Designing a minibinder against a polymerase beta nucleotidyltransferase domain

The target is a polymerase beta nucleotidyltransferase domain-containing protein from a Spirochaetota bacterium.

Target sequence: MSVDFGVDMKKVREFLKGKTEKRRLLLDERYERACRDFESIAGRVADELNPVRIYQWGSLLDRRRFSEISDIDIAVEGLNGPEEYFRTVGIAMDISSLPVDVVEMEKIPSDIADRIRKKGRIVYERKDQ

Starting binder sequence: MRSEEKRLLKRQIRKLKKYLRRTEEYLEEGPSPPLEKEYNKIKSVYHEKRRILRERFDDDDDD

A model of the two together, with the target as the first chain:
Amino acid sequence: MSVDFGVDMKKVREFLKGKTEKRRLLLDERYERACRDFESIAGRVADELNPVRIYQWGSLLDRRRFSEISDIDIAVEGLNGPEEYFRTVGIAMDISSLPVDVVEMEKIPSDIADRIRKKGRIVYERKDQ
Amino acid sequence: MRSEEKRLLKRQIRKLKKYLRRTEEYLEEGPSPPLEKEYNKIKSVYHEKRRILRERFDDDDDD
Repeated sequence: MSVDFGVDMKKVREFLKGKTEKRRLLLDERYERACRDFESIAGRVADELNPVRIYQWGSLLDRRRFSEISDIDIAVEGLNGPEEYFRTVGIAMDISSLPVDVVEMEKIPSDIADRIRKKGRIVYERKDQ
Repeated sequence: MRSEEKRLLKRQIRKLKKYLRRTEEYLEEGPSPPLEKEYNKIKSVYHEKRRILRERFDDDDDD
């Protein structure tokens, strides 16, 4: 289009506004699905593996932080060896078709772990025995 | 929305590939039937998503 200002700019703005609203609605649906999937994953991991703690962190904590490229971020504390870690990954894949990032609190850099403890949400905590 | 679906799919594939490499590293240290089970599951999903990328988005990138 050689004359952009000759185009009806009101119609162009209305088209872009509609596209933005459609994108927002789809992102809201994905966020809600991600939250449901997170809760299901955490519940299954708690039941099957009984780790010390499970944390929610990252963009699921706040809808405004969630984007098209957001993972379901889950941090787990107190898994026994790589078999339990990858069992956690397998549980996540059984439940969700969204990208899931499983981290172990003991193996990530300490500053990242500290941020998760401070800003994250504990969703499961093993009762002391 | 199609370009966003493709980006999400590629992100999933990259994450699955990373998981595959990590499980392979552990399996090199010794056999573990529980880990082999999860590895095979991850591998099956990875190949399925690679197939979708090629068929729906005409993208045959194998990085």

Nothing here was measured in the laboratory; all structures and effects on binding are computational predictions.

1. The binder takes the edits R22→K and T23→V in its first helix. Predicted affinity increases, and this becomes the best design so far. K22 gives up arginine's hydrogen bond and packing with target Y85 but stays against target F86. V23 meets the same F86 ring with a methyl in place of threonine's hydroxyl. That may suit an aromatic partner, though either edit could supply the gain.

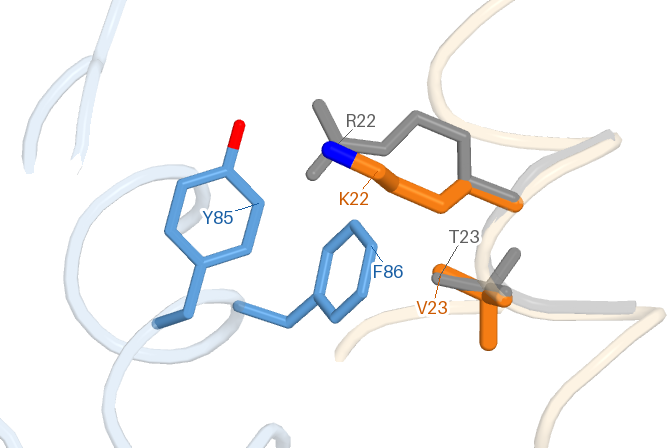
R22→K and T23→V beside target Y85 and F86, with old side chains gray, new ones orange and target residues blue. The close-ups each come from a single predicted structure, whose polar contacts are dashed; a bond that most other predictions lack is treated as absent in the text.

2. With Y26→I, L35→K and K49→N, predicted binding is much weaker, and the edits are dropped. Binder Y26 and L35, one from each helix, had covered target P82 and F86, while K49 only grazed target S97. No reliable pose emerges, so I can only infer that losing a ring and adding a charge spoils this hydrophobic patch.

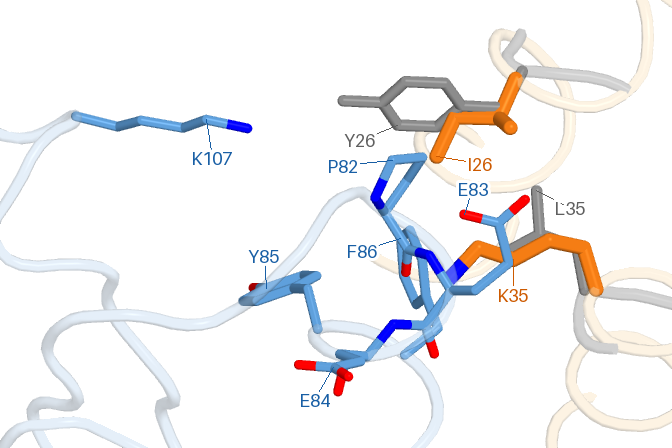
L35→K and Y26→I laid onto the earlier pose, near target P82, E83 and F86.

3. The pair V23→F and Y26→G is predicted to bind much worse than the best design so far. F23 reaches target V89 as well as F86, but G26 has no side chain to cover target P82 and F86. Glycine also tends to destabilize a helix, and the new ring at 23 apparently cannot compensate.

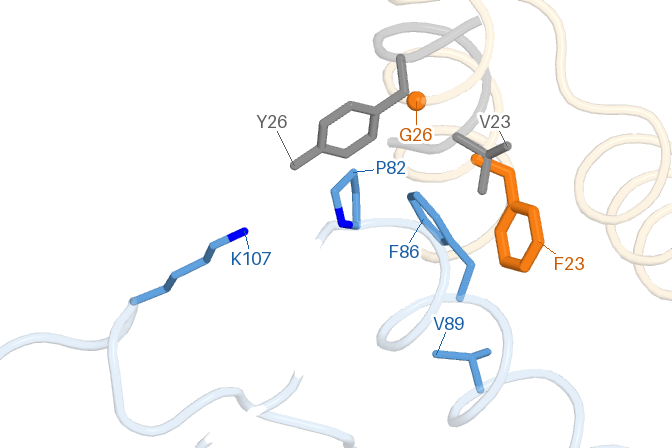
V23→F and Y26→G with target P82, F86 and V89.

4. Next come E4→N, L35→Y and E38→D, and predicted affinity decreases sharply. N4 removes a negative charge near target E68. In the second helix, Y35 keeps leucine's partners, target P82, E83 and F86, and D38 keeps the salt bridge to target R87. These contacts hardly explain the loss, although binder K15 and Y19 shed some packing elsewhere.

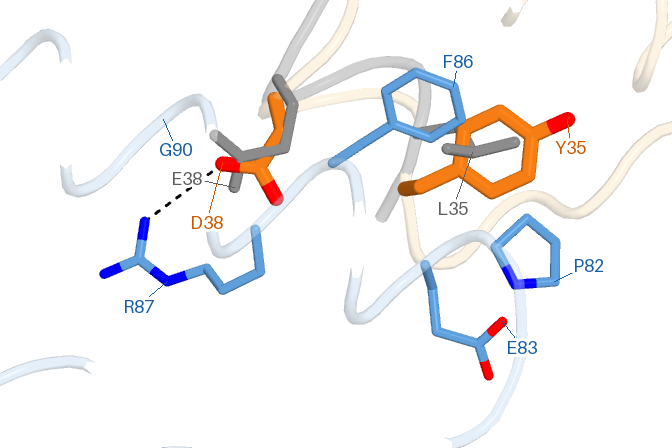
E38→D and L35→Y with target P82, E83, F86 and R87.

5. Combining E4→R, L16→K and L35→S makes predicted binding far weaker. The binder adopts a different pose, with neither R4 nor S35 in lasting contact. Where L16 lay against target M93, K16 pairs with target D71 and D101 and hydrogen bonds to the V100 backbone. The new salt bridges seem a poor trade for the leucines' hydrophobic packing.

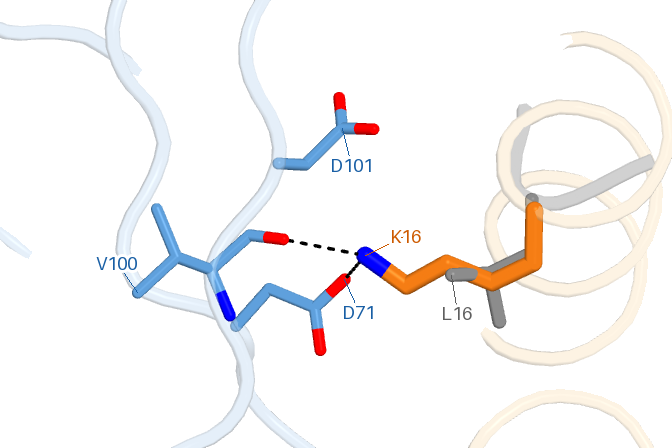
L16→K with target D71, V100 and D101, the old binder laid onto the new pose.

6. With P34→F and L35→M at the start of the second helix, the design is predicted to bind much worse. F34 adds target R87 to proline's contact with E83, but M35 loses target P82, and binder E38 leaves target F86. Leucine's branched shape may fit better here, or proline may help start the helix.

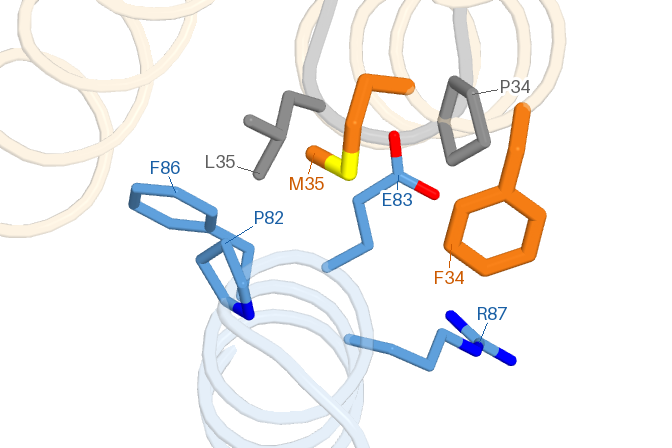
L35→M and P34→F with target P82, E83, F86 and R87.

7. After E4→A and K15→L, predicted binding is stronger, and both edits join the best design so far. A4 still touches target E68, now without a like charge. Midway along the first helix, L15 exchanges lysine's salt bridge with target D71 for packing against D101, and keeps P99. Binder R11 still pairs with D71, which may make the lysine dispensable. Reduced repulsion and a more hydrophobic contact could both contribute.

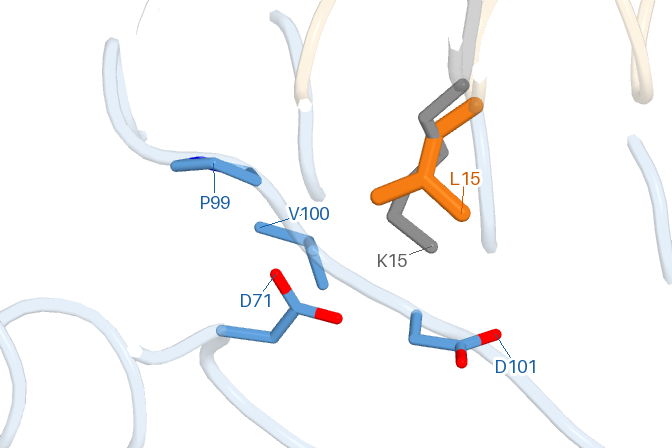
K15→L with target D71, P99, V100 and D101.

8. Predicted affinity decreases with Y26→V and E38→M. V26 still reaches target P82 but falls short of F86. M38 lies against target F86 and G90, without glutamate's salt bridge to R87. Either loss might matter, though the repeated cost of variants that remove the binder's Y26 ring makes me suspect that edit.

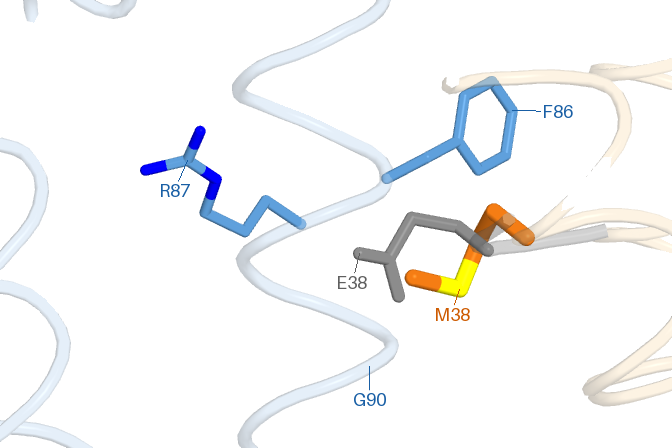
E38→M with target F86, R87 and G90.

9. The edits R11→N and K49→Q leave predicted binding about the same and are not kept. N11 loses the salt bridge to target D71 and only brushes I69, while Q49 gives up a marginal contact with target S97. Binder Q12 also loses its hydrogen bond to the S97 backbone. These polar contacts appear to contribute little.

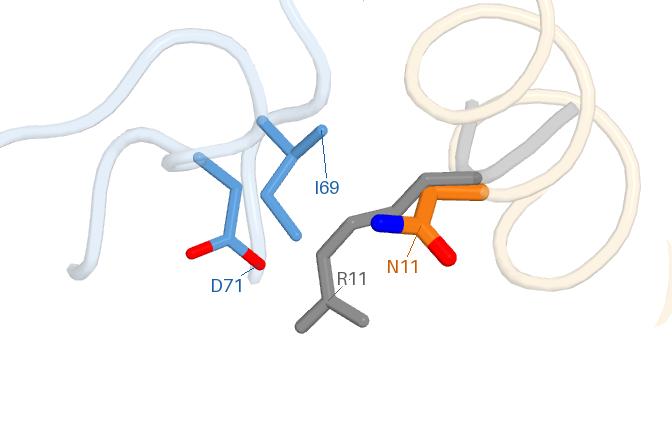
R11→N with target I69 and D71.

10. With L8→T, Q12→I and P34→E, predicted affinity is essentially unchanged, so the best design so far stands. T8 hydrogen bonds to target R30 and keeps P99 but loses I69. I12 replaces hydrogen bonds to the backbone of target S97 and L98 with packing against L98 and P99. E34 touches target E83 as proline did. Proline therefore looks dispensable, which shifts suspicion in trial 6 toward the methionine or the added phenylalanine.

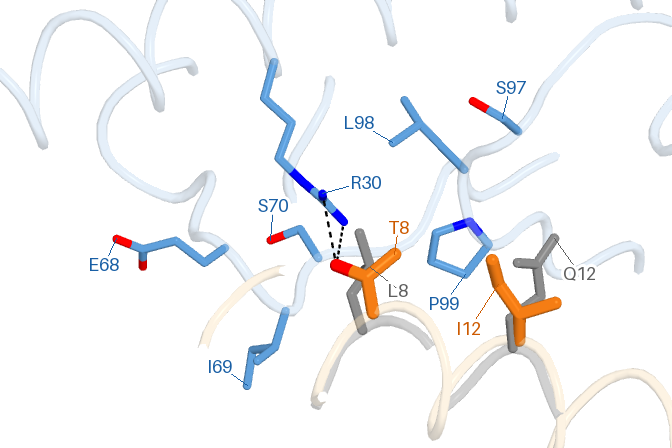
L8→T and Q12→I with target R30, I69, S97, L98 and P99.

11. A design carrying R11→K, S32→T and E38→Q is predicted to bind about equally well and is set aside. K11 keeps the salt bridge to target D71, and T32, in the loop between the helices, keeps the hydrogen bond to target E83. Q38 rests against target F86 and R87 without a salt bridge. The charge at 38 thus seems optional, pointing further toward Y26→V in trial 8.

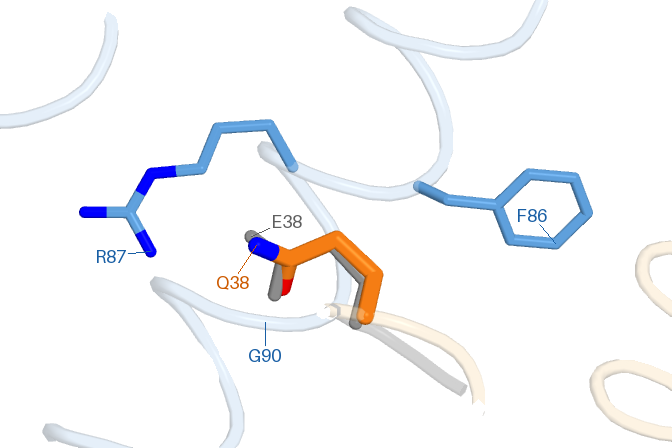
E38→Q with target F86, R87 and G90.

12. With R11→Y and Y19→V, predicted affinity decreases steeply. No dependable pose is found. Binder Y19 had lain against target F86 and V89 while hydrogen bonding to the backbone of V100 and V102, and valine has neither the reach nor the hydroxyl for this. Since replacing R11 was tolerated before, position 19 is the likelier cause.

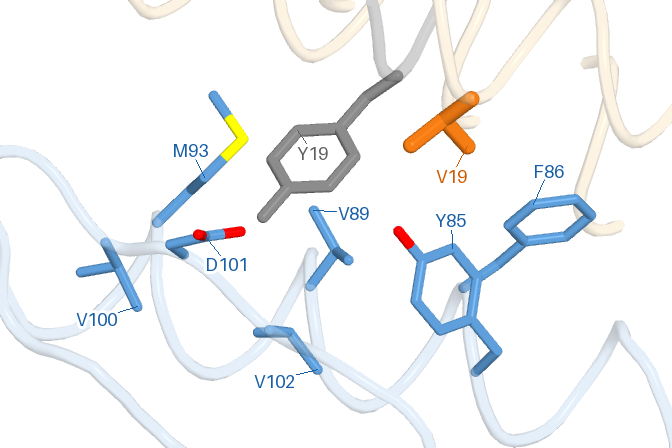
Y19→V with target F86, V89, V100 and V102.

13. The edits A4→R, Y19→W and I42→Y give much weaker predicted binding. R4 forms a salt bridge with target E68 but sits near target R23. W19 contacts target F86, V89 and M93, and hydrogen bonds to the backbone of F86 instead of V100 and V102. Y42 leaves target V89, stays on M93 and hydrogen bonds to G90 and D94, while binder E38 loses packing. The larger rings may crowd the interface, and tryptophan cannot reproduce tyrosine's hydroxyl.

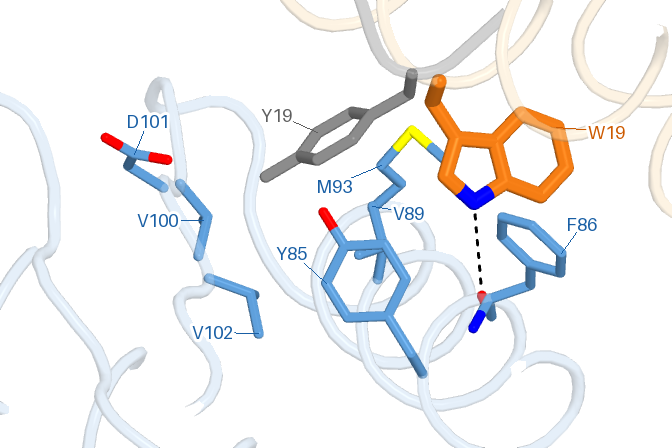
Y19→W with target F86, V89, M93, V100 and V102.

14. Introducing L15→Y and K41→P yields a design predicted to bind far worse. Y15 retains target P99 and D101 and adds a hydrogen bond to D71. P41 loses lysine's salt bridge to target D94 and its packing against G90. A proline within the second helix probably distorts it, which could mask whatever the tyrosine does.

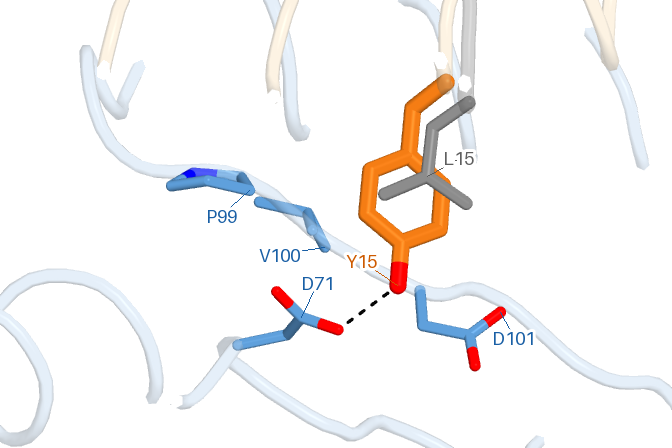
L15→Y with target D71, P99 and D101.

15. For Q12→I, E38→W and R54→K, predicted binding barely moves, and none is carried forward. I12 again settles against target L98 and P99, and position 54 stays clear of the target. W38 gives up the salt bridge but spreads across target F86, R87 and G90, so this position appears to have room for a large side chain.

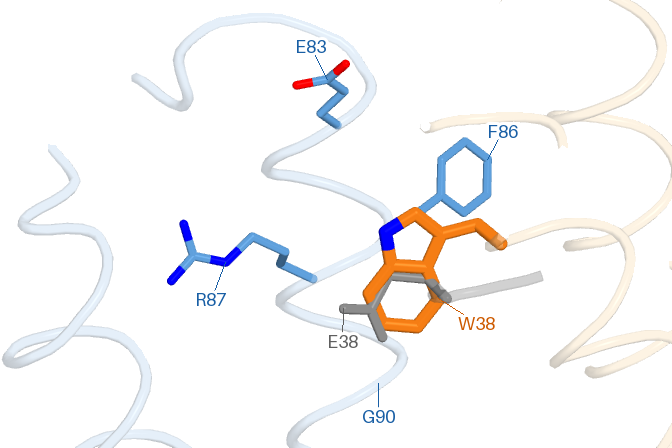
E38→W with target F86, R87 and G90.

16. With Y19→Q and E38→P, predicted affinity decreases greatly. Q19 touches only target V89 and, although polar, does not recover the hydrogen bonds to the V100 and V102 backbone. P38 keeps target F86, loses R87 and puts a proline into the second helix. Either edit could plausibly do the damage.

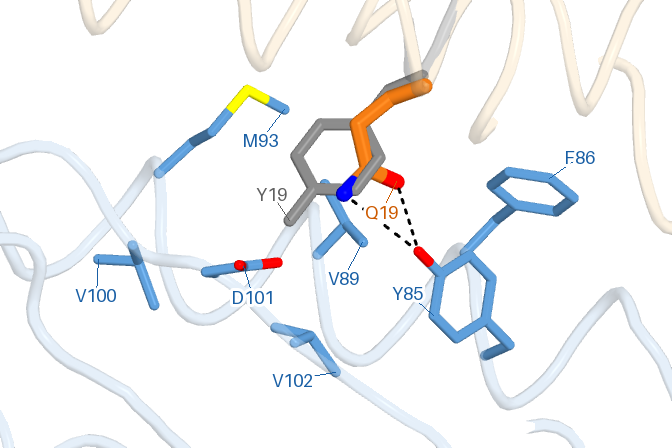
Y19→Q with target V89, V100 and V102.

17. The pair L8→A and V45→E makes no real difference to predicted binding and is not retained. A8 largely gives up leucine's packing against target R30, I69 and P99, while E45 touches target M93 as valine did. Neither position seems to need a sizeable hydrophobic side chain.

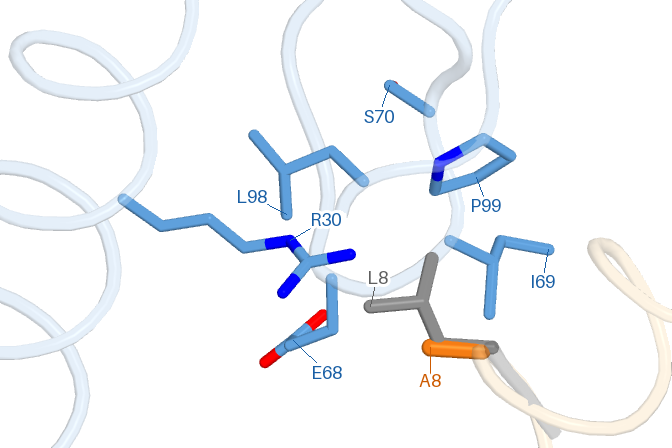
L8→A with target R30, I69 and P99.

18. Predicted binding is weaker with L8→R and L15→V. R8 leaves target I69 and P99 and brings a positive charge close to target R30. The shorter V15 only skims target P99 and loses the packing against D101. Since smaller residues were tolerated at 8, I suspect charge repulsion there, lost reach at 15, or both.

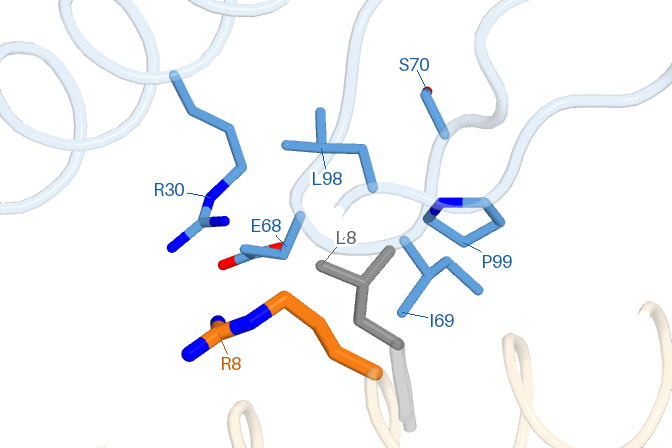
L8→R with target R30, E68, I69 and P99.

19. With M1→S, Q12→I and V45→A, the binder is predicted to bind better, and the edits are kept. S1 releases the amino terminus from target R23, and A45 scarcely reaches target M93. I12 lies against target L98 and P99, and binder R11 gains packing with P99 and a salt bridge to D101. Those gains also appeared in trials 10 and 15 without a net benefit, so the contacts do not fully explain this result, and isoleucine alone cannot take the credit.

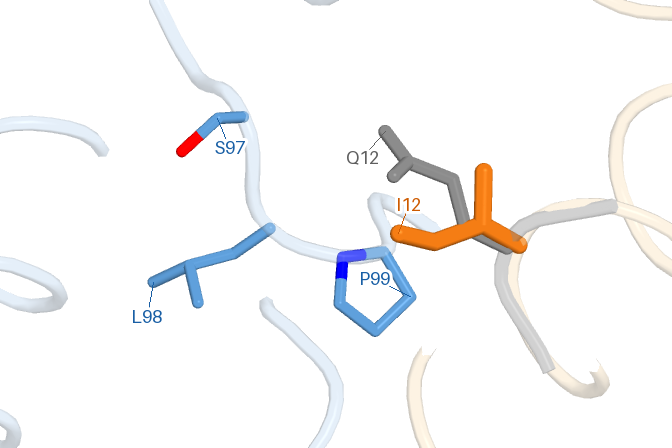
Q12→I with target S97, L98 and P99.

The design from trial 19 is the best overall. It carries M1→S, E4→A, Q12→I, K15→L, R22→K, T23→V and V45→A, has a confidently modelled interface, and is predicted to bind much better than the starting binder.

Final binder sequence: SRSAEKRLLKRIIRLLKKYLRKVEEYLEEGPSPPLEKEYNKIKSAYHEKRRILRERFDDDDDD

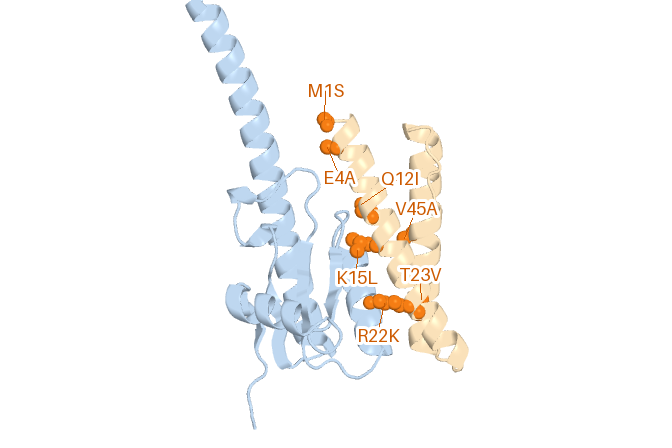
The whole final complex, with the target pale blue, the binder pale orange and side chains that differ from the start as orange spheres.

The predictions favor a binder that covers the target's P82, F86, V89 and M93 with well-fitted hydrophobic side chains. Binder Y19 looks central, combining a ring against target V89 with hydrogen bonds to the V100 and V102 backbone. Binder Y26 and L35 cover target P82 and F86, supported by V23 on F86 and by L16 and I42 on M93. Every variant replacing Y19, Y26 or L35 has weaker predicted binding, though each also carries other edits.

Around target L98, P99 and D101, the favored design has isoleucine at binder position 12 and leucine at 15, and it has a small neutral residue at 4, beside target E68. Salt bridges from binder R11 and E38 appear optional, and positions 8 and 45 tolerate smaller or polar residues.

The predictions argue against shrinking the aromatic side chains at 19 and 26, enlarging 19 and 42 together, putting charges at 16 or 35, placing a positive charge near target R30, and inserting proline or glycine within the helices.